Substitutions in a minibinder against a bacterial four helix bundle protein

The target was a bacterial four helix bundle protein with the sequence: MARYEHLPIFKDVYDFNLHFFKLSRGFPKDIKYGLSQEIKEQTSLLLDQIILANDNIDKRQYLKKAESCIELIKIKTRMLRDLEVLSIKSYGFIFAWLIKISKQITAWKTWSEKEH

The starting minibinder, which served as the first baseline, was: SSERDLKDLKEDLKEMLKYLKNYKKSKKNGGSHHGSSGSGESLFKNPDVLFEVAKEILPVAKAAVEKYSDSDNKELLEEVKELIEELEKFLKQ

Predicted starting complex, target first:
């Protein structure tokens, strides 16, 4: 059993990825294959950084990159709201999800910095 | 439509205020909390997240009201404005 699959942050990002993929099926074509794809790519990269952070004793570089990924996802998701692709309800729900992920990354990064 | 968008906004603001008021009541009584992933309502029960979501939604809601300021349904528009004001007051504490 892979140890990263038990991390709450991995589950949250994995489930966000599935949710966003399903949600994006209803987006306009230019958004679906543009901005939505960019969000999916950043989410995939974020999962990679979580796996690498879990697999390495010194986690700092991976968690710094993870922070960058989640910030880009937040910005691009706000763009979806500003373009009115997302309802205010959907945006609020997604933003809550992203904040929960972001706080876990920050906590883990802070912990890793104290250990090195 | 603008009326559909305003109705959705009204319901979202009401639900958000409900969770904020429940948190304030629970905090005063020393209640504990927990969160689980995968549910929107469980996400709003996390106080560290709830306040950040409210802060983010407020300018979005104000922009929506401004966009629809000429709506024929002035009663709905006023209801939404009142909910925005209530949210602002709550966030200032």
């Amino acid at each position: 059993m892979a140890r990263y699959e038990h991390l709450p942050i991995f589950k949250d990002v994995y489930d966000f990825n599935l949710h966003f993929f399903k949600l994006s099926r209803g987006f306009p074509k230019d958004i679906k294959y543009g901005l939505s794809q960019e969000i999916k790519e950043q989410t995939s990269l974020l999962l990679d950084q979580i796996i690498l952070a879990n697999d390495n004793i010194d986690k700092r570089q991976y968690l710094k990159k993870a922070e960058s990924c989640i910030e880009l996802i937040k910005i691009k998701t706000r763009m979806l709201r500003d373009l009115e692709v997302l309802s205010i309800k959907s945006y609020g729900f997604i933003f809550a999800w992203l904040i929960k992920i972001s706080k876990q990354i920050t906590a883990w990064k802070t912990w890793s910095e104290k250990e090195h | 439509s603008s009326e559909r968008d305003l109705k959705d906004l009204k319901e979202d603001l009401k639900e958000m205020l409900k969770y904020l008021k429940n948190y304030k009541k629970s905090k005063k009584n020393g209640g504990s909390h927990h969160g689980s992933s995968g549910s929107g309502e469980s996400l709003f029960k996390n106080p560290d997240v709830l306040f950040e979501v409210a802060k983010e939604i407020l300018p979005v809601a104000k922009a929506a009201v401004e966009k629809y300021s000429d709506s024929d349904n002035k009663e709905l528009l006023e209801e939404v404005k009142e909910l925005i004001e209530e949210l602002e007051k709550f966030l200032k504490q």

All structures and binding changes were computed rather than measured, reflecting how a structure prediction model judged each variant's interface.

(1) Substituting D with W at position 12, in the binder's first helix, left the prediction essentially unchanged. D12 had rested against target K89 and hydrogen bonded to its backbone. W12 gave up that bond, stayed against K89 and extended to target G92, so the added surface may only have compensated for the lost polar contact. The baseline was retained.

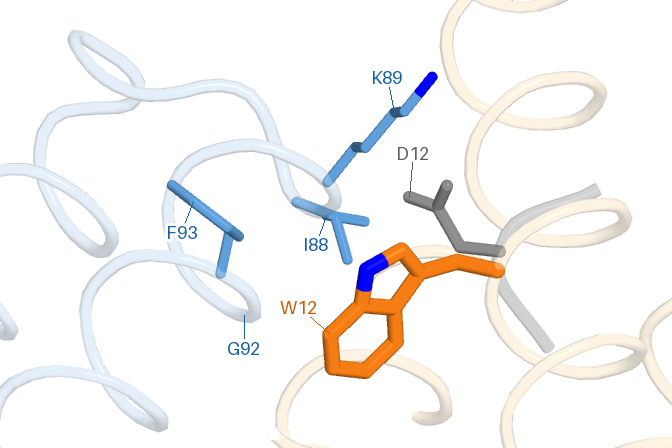
D to W at binder position 12, with the old side chain in gray, the new one in orange and target I88, K89, G92 and F93 in blue. Dashes in these pictures mark polar contacts in a single prediction; a bond that most other predictions lack is treated as absent in the text.

(2) V to L at position 49, in the third helix, came out level with the baseline and was not kept. Valine had touched target A96, and the longer leucine also reached target K100. Lysine's hydrocarbon stem can accommodate an aliphatic neighbor, but this contact brought no predicted benefit.

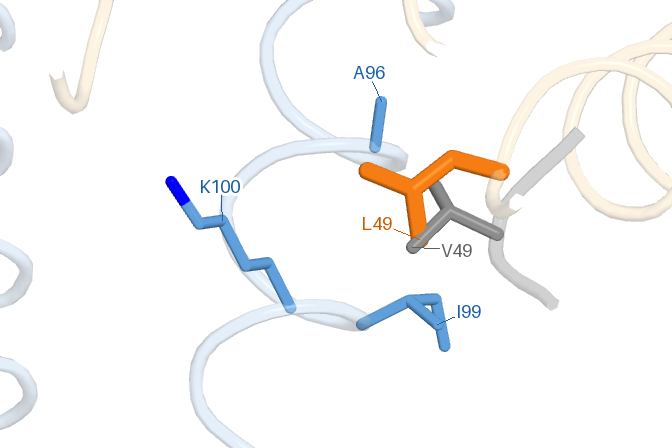
V to L at binder position 49, beside target A96, I99 and K100.

(3) G to W at position 40, in the second helix, made no appreciable difference to the prediction. Where glycine had only grazed target F93, the indole lay against target K89, G92 and F93. Binder L43 meanwhile lost contact with target W97, which may have offset the gain. G40 stayed.

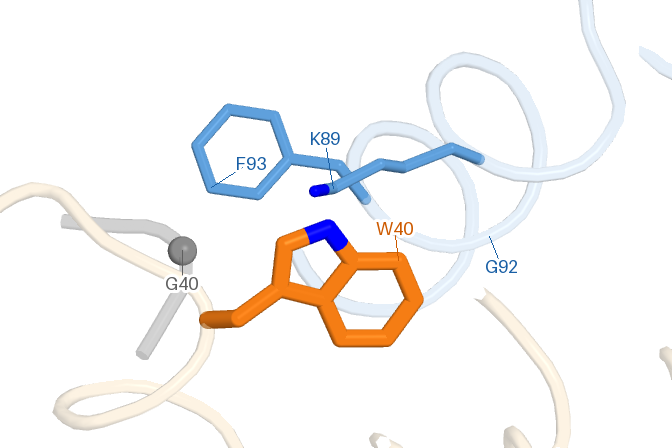
G to W at binder position 40, with target K89, G92 and F93.

(4) A variant combining G to A at position 40 with S to G at position 42 tied with the baseline. Alanine's methyl group made fuller contact with target F93, while position 42, also in the second helix, had no lasting contact with the target in either form. Neither substitution was carried forward.

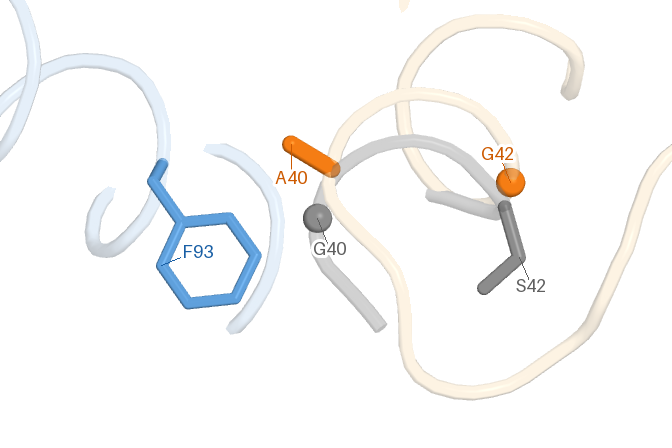
G to A at binder position 40 and S to G at position 42, with target F93.

(5) E to A at position 52 and V to I at position 60, both in the third helix, together came out ahead in the prediction. A52 preserved the contact with target I99 while removing a charge beside that hydrophobic residue. I60 kept valine's contacts with target R81 and I88 and added R78 and Y91, suggesting that its extra carbon filled the site more completely. Binder D48 also gained a salt bridge to target K103. The contributions of the two substitutions could not be separated, and both entered the baseline.

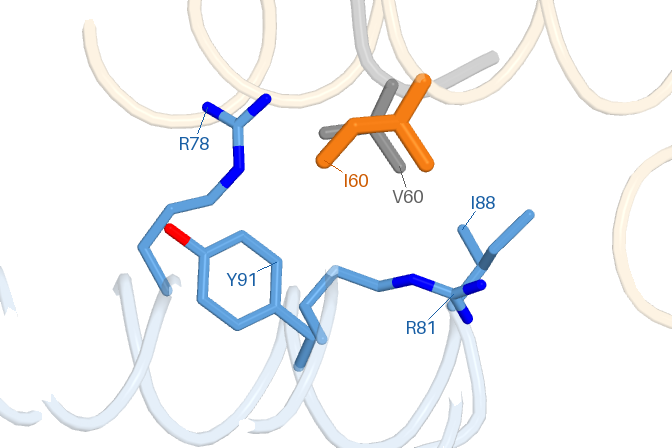
V to I at binder position 60, among target R78, R81, I88 and Y91.

(6) With A to K at position 52 and E to W at position 56, the variant fell far behind and was discarded. In the baseline, binder A52 touched target I99, and binder E56 formed a salt bridge with target R78, hydrogen bonded to Y91 and lay against Y91 and F95. The variant could not be placed reliably on the target, so its contacts were unknown. Losing the carboxylate and bringing a positive charge near target K103 were both plausible causes.

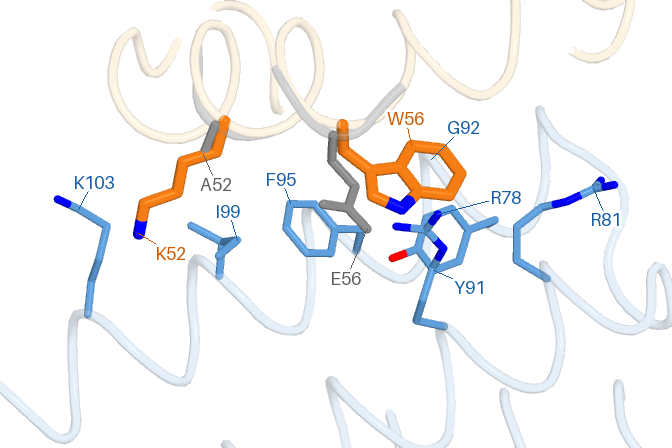
E to W at binder position 56 and A to K at position 52, overlaid on the baseline pose near target R78, Y91, F95, I99 and K103.

(7) Pairing G to N at position 40 with E to A at position 56 put the design behind the baseline. N40 settled against target F93. A56 still touched target F95 but had neither the salt bridge to R78 nor the hydrogen bond to Y91, and binder I57 also lost contact with Y91. Since earlier substitutions at position 40 had been neutral, removal of the glutamate seemed the likelier cause, although it was not isolated. Both were dropped.

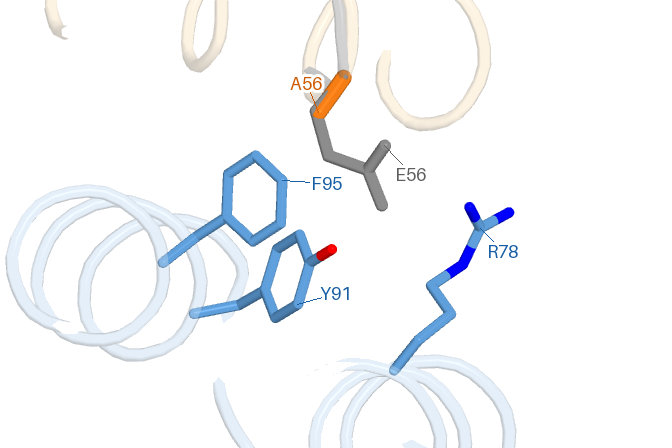
E to A at binder position 56, facing target R78, Y91 and F95.

(8) E to K at position 56, made alone, came out far behind in the prediction. No dependable binding arrangement emerged. Lysine put a positive charge where glutamate had paired with target R78, and it could not accept a hydrogen bond from target Y91. Repulsion on top of the lost bonds might explain why this variant fared worse than the one containing alanine. E56 was retained.

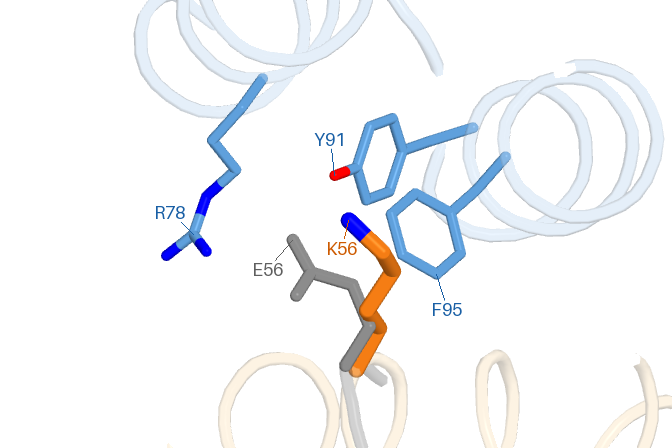
E to K at binder position 56, superimposed on the baseline pose with target R78, Y91 and F95.

(9) D to E at position 12, together with V to I at position 53 in the third helix, lost ground and was set aside. E12 only brushed target K89, which aspartate had contacted more fully. V53 had fitted against target G92, F95 and A96, whereas I53 met only A96. Binder L43, F44 and I57 also parted from target K100, A96 and Y91, respectively. The larger isoleucine may have wedged the helices apart, though E12 could have contributed.

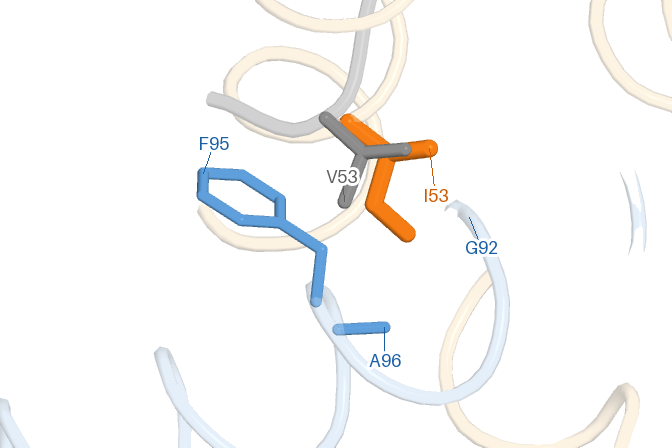
V to I at binder position 53, opposite target G92, F95 and A96.

(10) The prediction placed A to R at position 52 with V to L at position 53 far behind the baseline. The original small side chains had sat against target I99 and against target G92, F95 and A96, respectively, but the new complex was too uncertain for contacts to be assigned. Crowding at either position, or repulsion between the arginine and target K103, could have been responsible. Neither substitution was kept.

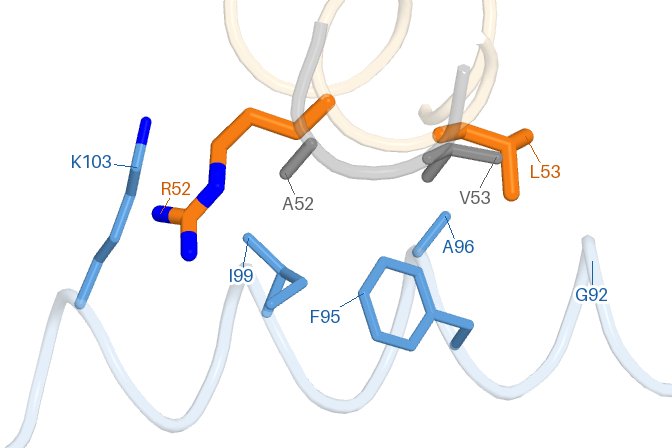
V to L at binder position 53 and A to R at position 52, with target G92, F95, A96, I99 and K103.

(11) D to F at position 12 came out far ahead in the prediction and joined the baseline. Aspartate had contacted only target K89, whereas the phenyl ring covered K89, G92 and F93. Elsewhere, binder V49 gained target K100, while binder L43 lost target F93 and binder F44 lost target A96. Tryptophan at position 12, tested on the starting design, had not engaged F93, so the advantage probably lay in a ring of suitable shape to cover the glycine and also meet its aromatic neighbor.

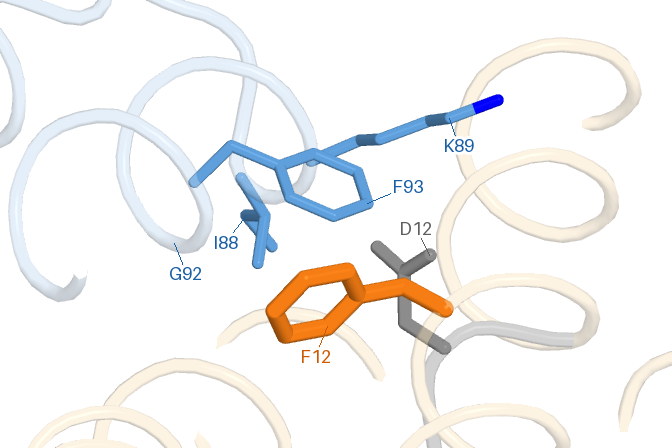
D to F at binder position 12, alongside target I88, K89, G92 and F93.

(12) F to T at position 12 and F to S at position 44, in the second helix, left the variant trailing the baseline. T12 barely reached target K89 and no longer covered G92 or F93, and S44 gave up its predecessor's contact with target F93. Binder L43 also came away from target A96, W97 and K100. Small polar side chains apparently could not sustain this hydrophobic patch, although the cost of each was unresolved. Both phenylalanines stayed.

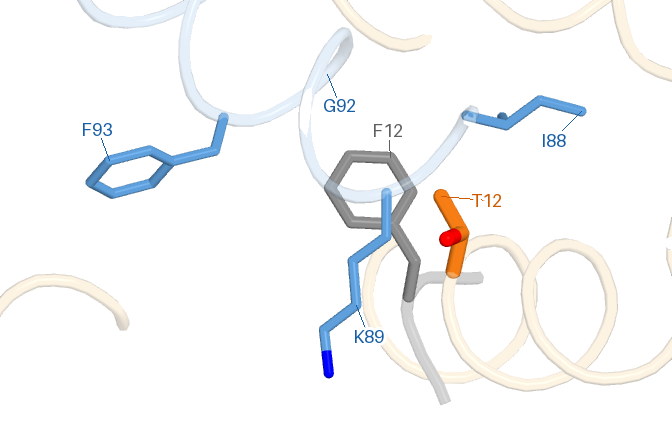
F to T at binder position 12, with target I88, K89, G92 and F93.

(13) E to M at position 15, in the first helix, combined with V to I at position 49, moved ahead in the prediction. Glutamate had scarcely touched target F93, while methionine, whose flexible nonpolar chain suits aromatic rings, rested against it. I49 kept valine's contacts with target A96 and K100 but lost I99, and binder F44 regained A96. Better enclosure of F93 was a reasonable explanation, but neither substitution was tested alone. The pair became part of the baseline.

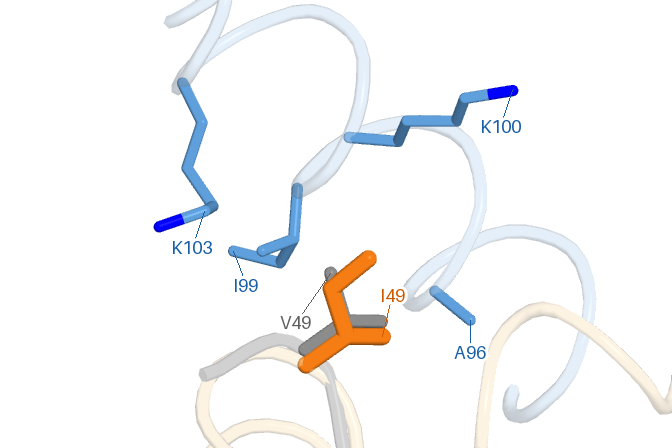
V to I at binder position 49, near target A96, I99, K100 and K103.

(14) D to Q at position 8, in the first helix, and G to S at position 38, in a loop, finished even with the baseline. Q8 added a glancing contact with target S87 to the one aspartate had made with K89. S38 skimmed the target's D12, W97 and K100, where glycine had made no consistent contact. These touches were presumably too slight to matter, and neither substitution was adopted.

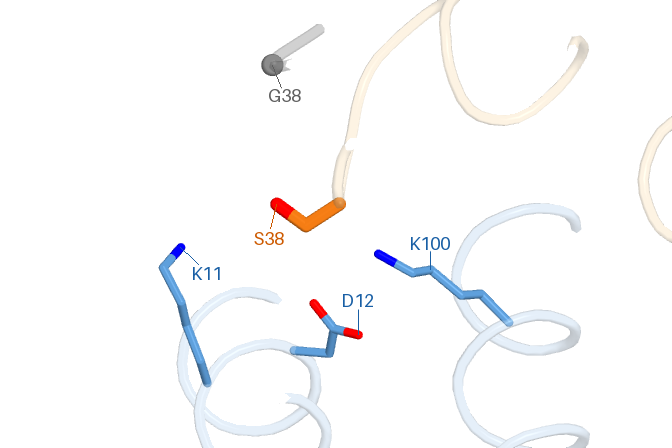
G to S at binder position 38, with the old binder laid onto the new pose beside target K11, D12 and K100.

(15) On its own, D to Q at position 8 also left the prediction about where it had been. Glutamine again grazed target S87 as well as K89, suggesting that this position was too peripheral for its charge to count for much. D8 remained.

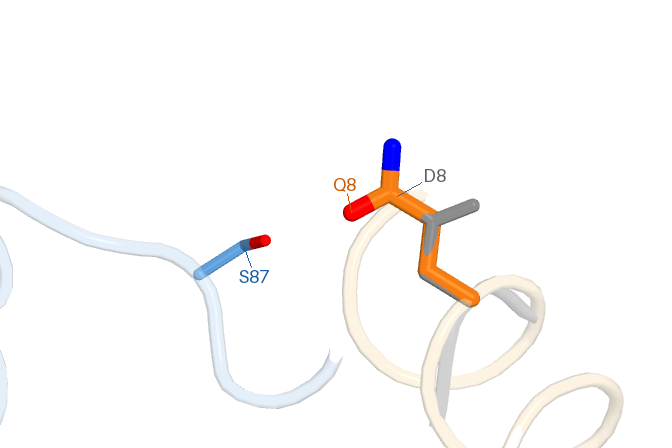
D to Q at binder position 8, with target S87.

(16) G to L at position 40 came out neither ahead nor behind, and glycine was kept. Leucine turned a marginal contact with target F93 into close packing against F93 and W97. The contacts did not explain why this added hydrophobic surface brought no gain.

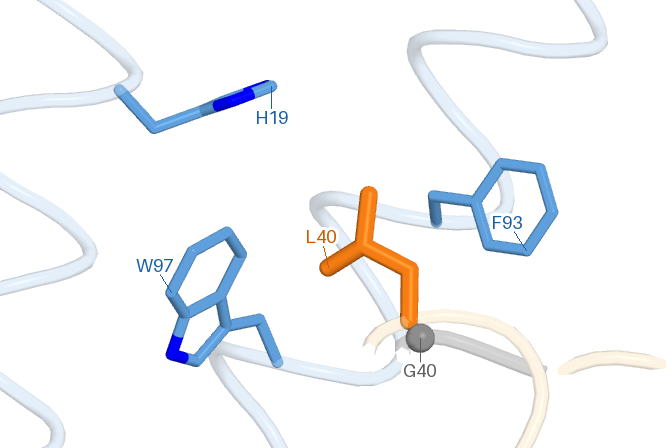
G to L at binder position 40, with target H19, F93 and W97.

(17) D to K at position 72, in a loop, matched the baseline in the prediction and was not adopted. Neither side chain made sustained contact with the target, which probably explains why the charge reversal was tolerated.

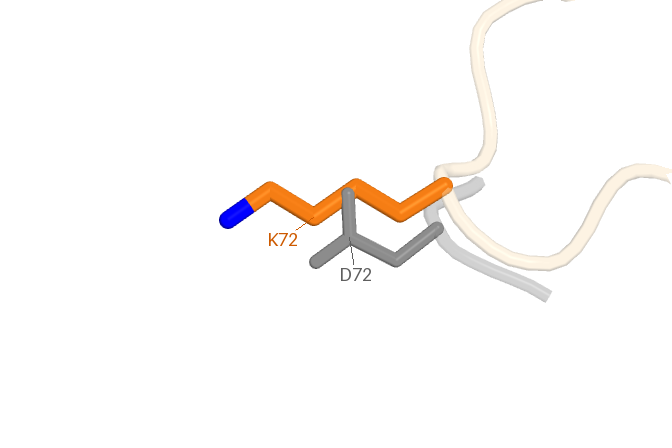
D to K at binder position 72, with no target residue near enough to be drawn.

The best design was variant 13, which carried D to F at position 12, E to M at 15, V to I at 49, E to A at 52 and V to I at 60. It came out far ahead of the starting design, with a confidently predicted interface.

Its sequence was: SSERDLKDLKEFLKMMLKYLKNYKKSKKNGGSHHGSSGSGESLFKNPDILFAVAKEILPIAKAAVEKYSDSDNKELLEEVKELIEELEKFLKQ

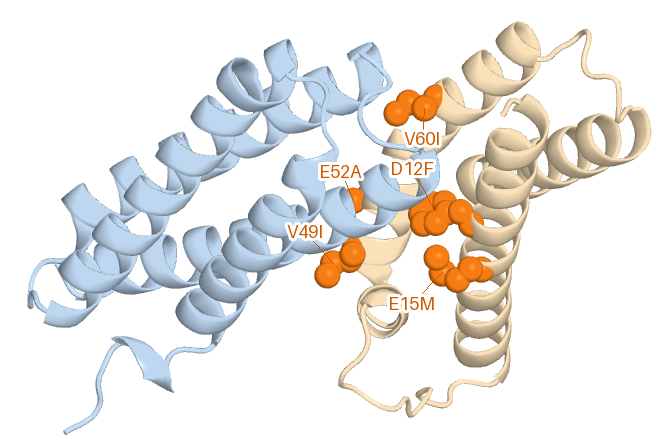
The final complex, with the target in pale blue, the binder in pale orange and the side chains that differ from the start as orange spheres.

Overall, the predictions favored a binder that covered the target helix from I88 to K100 with well-fitted nonpolar side chains. Phenylalanine at binder position 12, spanning target K89, G92 and F93, gave the clearest single gain, and binder M15 and F44 joined it around F93. Binder L9, I57 and I60 surrounded target I88, while binder L43 and I49 covered target A96 and K100. Small side chains appeared to suit binder positions 52 and 53, since every variant that enlarged the alanine or valine fell behind, though always with a second substitution present.

Around this core, the predictions favored complementary charges, most clearly glutamate at binder position 56 against target R78 and Y91. Binder D48 and K67 also paired with target K103 and E84, but were never varied. Extra bulk at binder position 40 and substitutions at peripheral or loop positions offered no predicted advantage. The changes to avoid, according to the predictions, were replacing E56, especially with a positive or bulky residue, crowding positions 52 and 53, and exchanging the phenylalanines at positions 12 and 44 for small polar residues.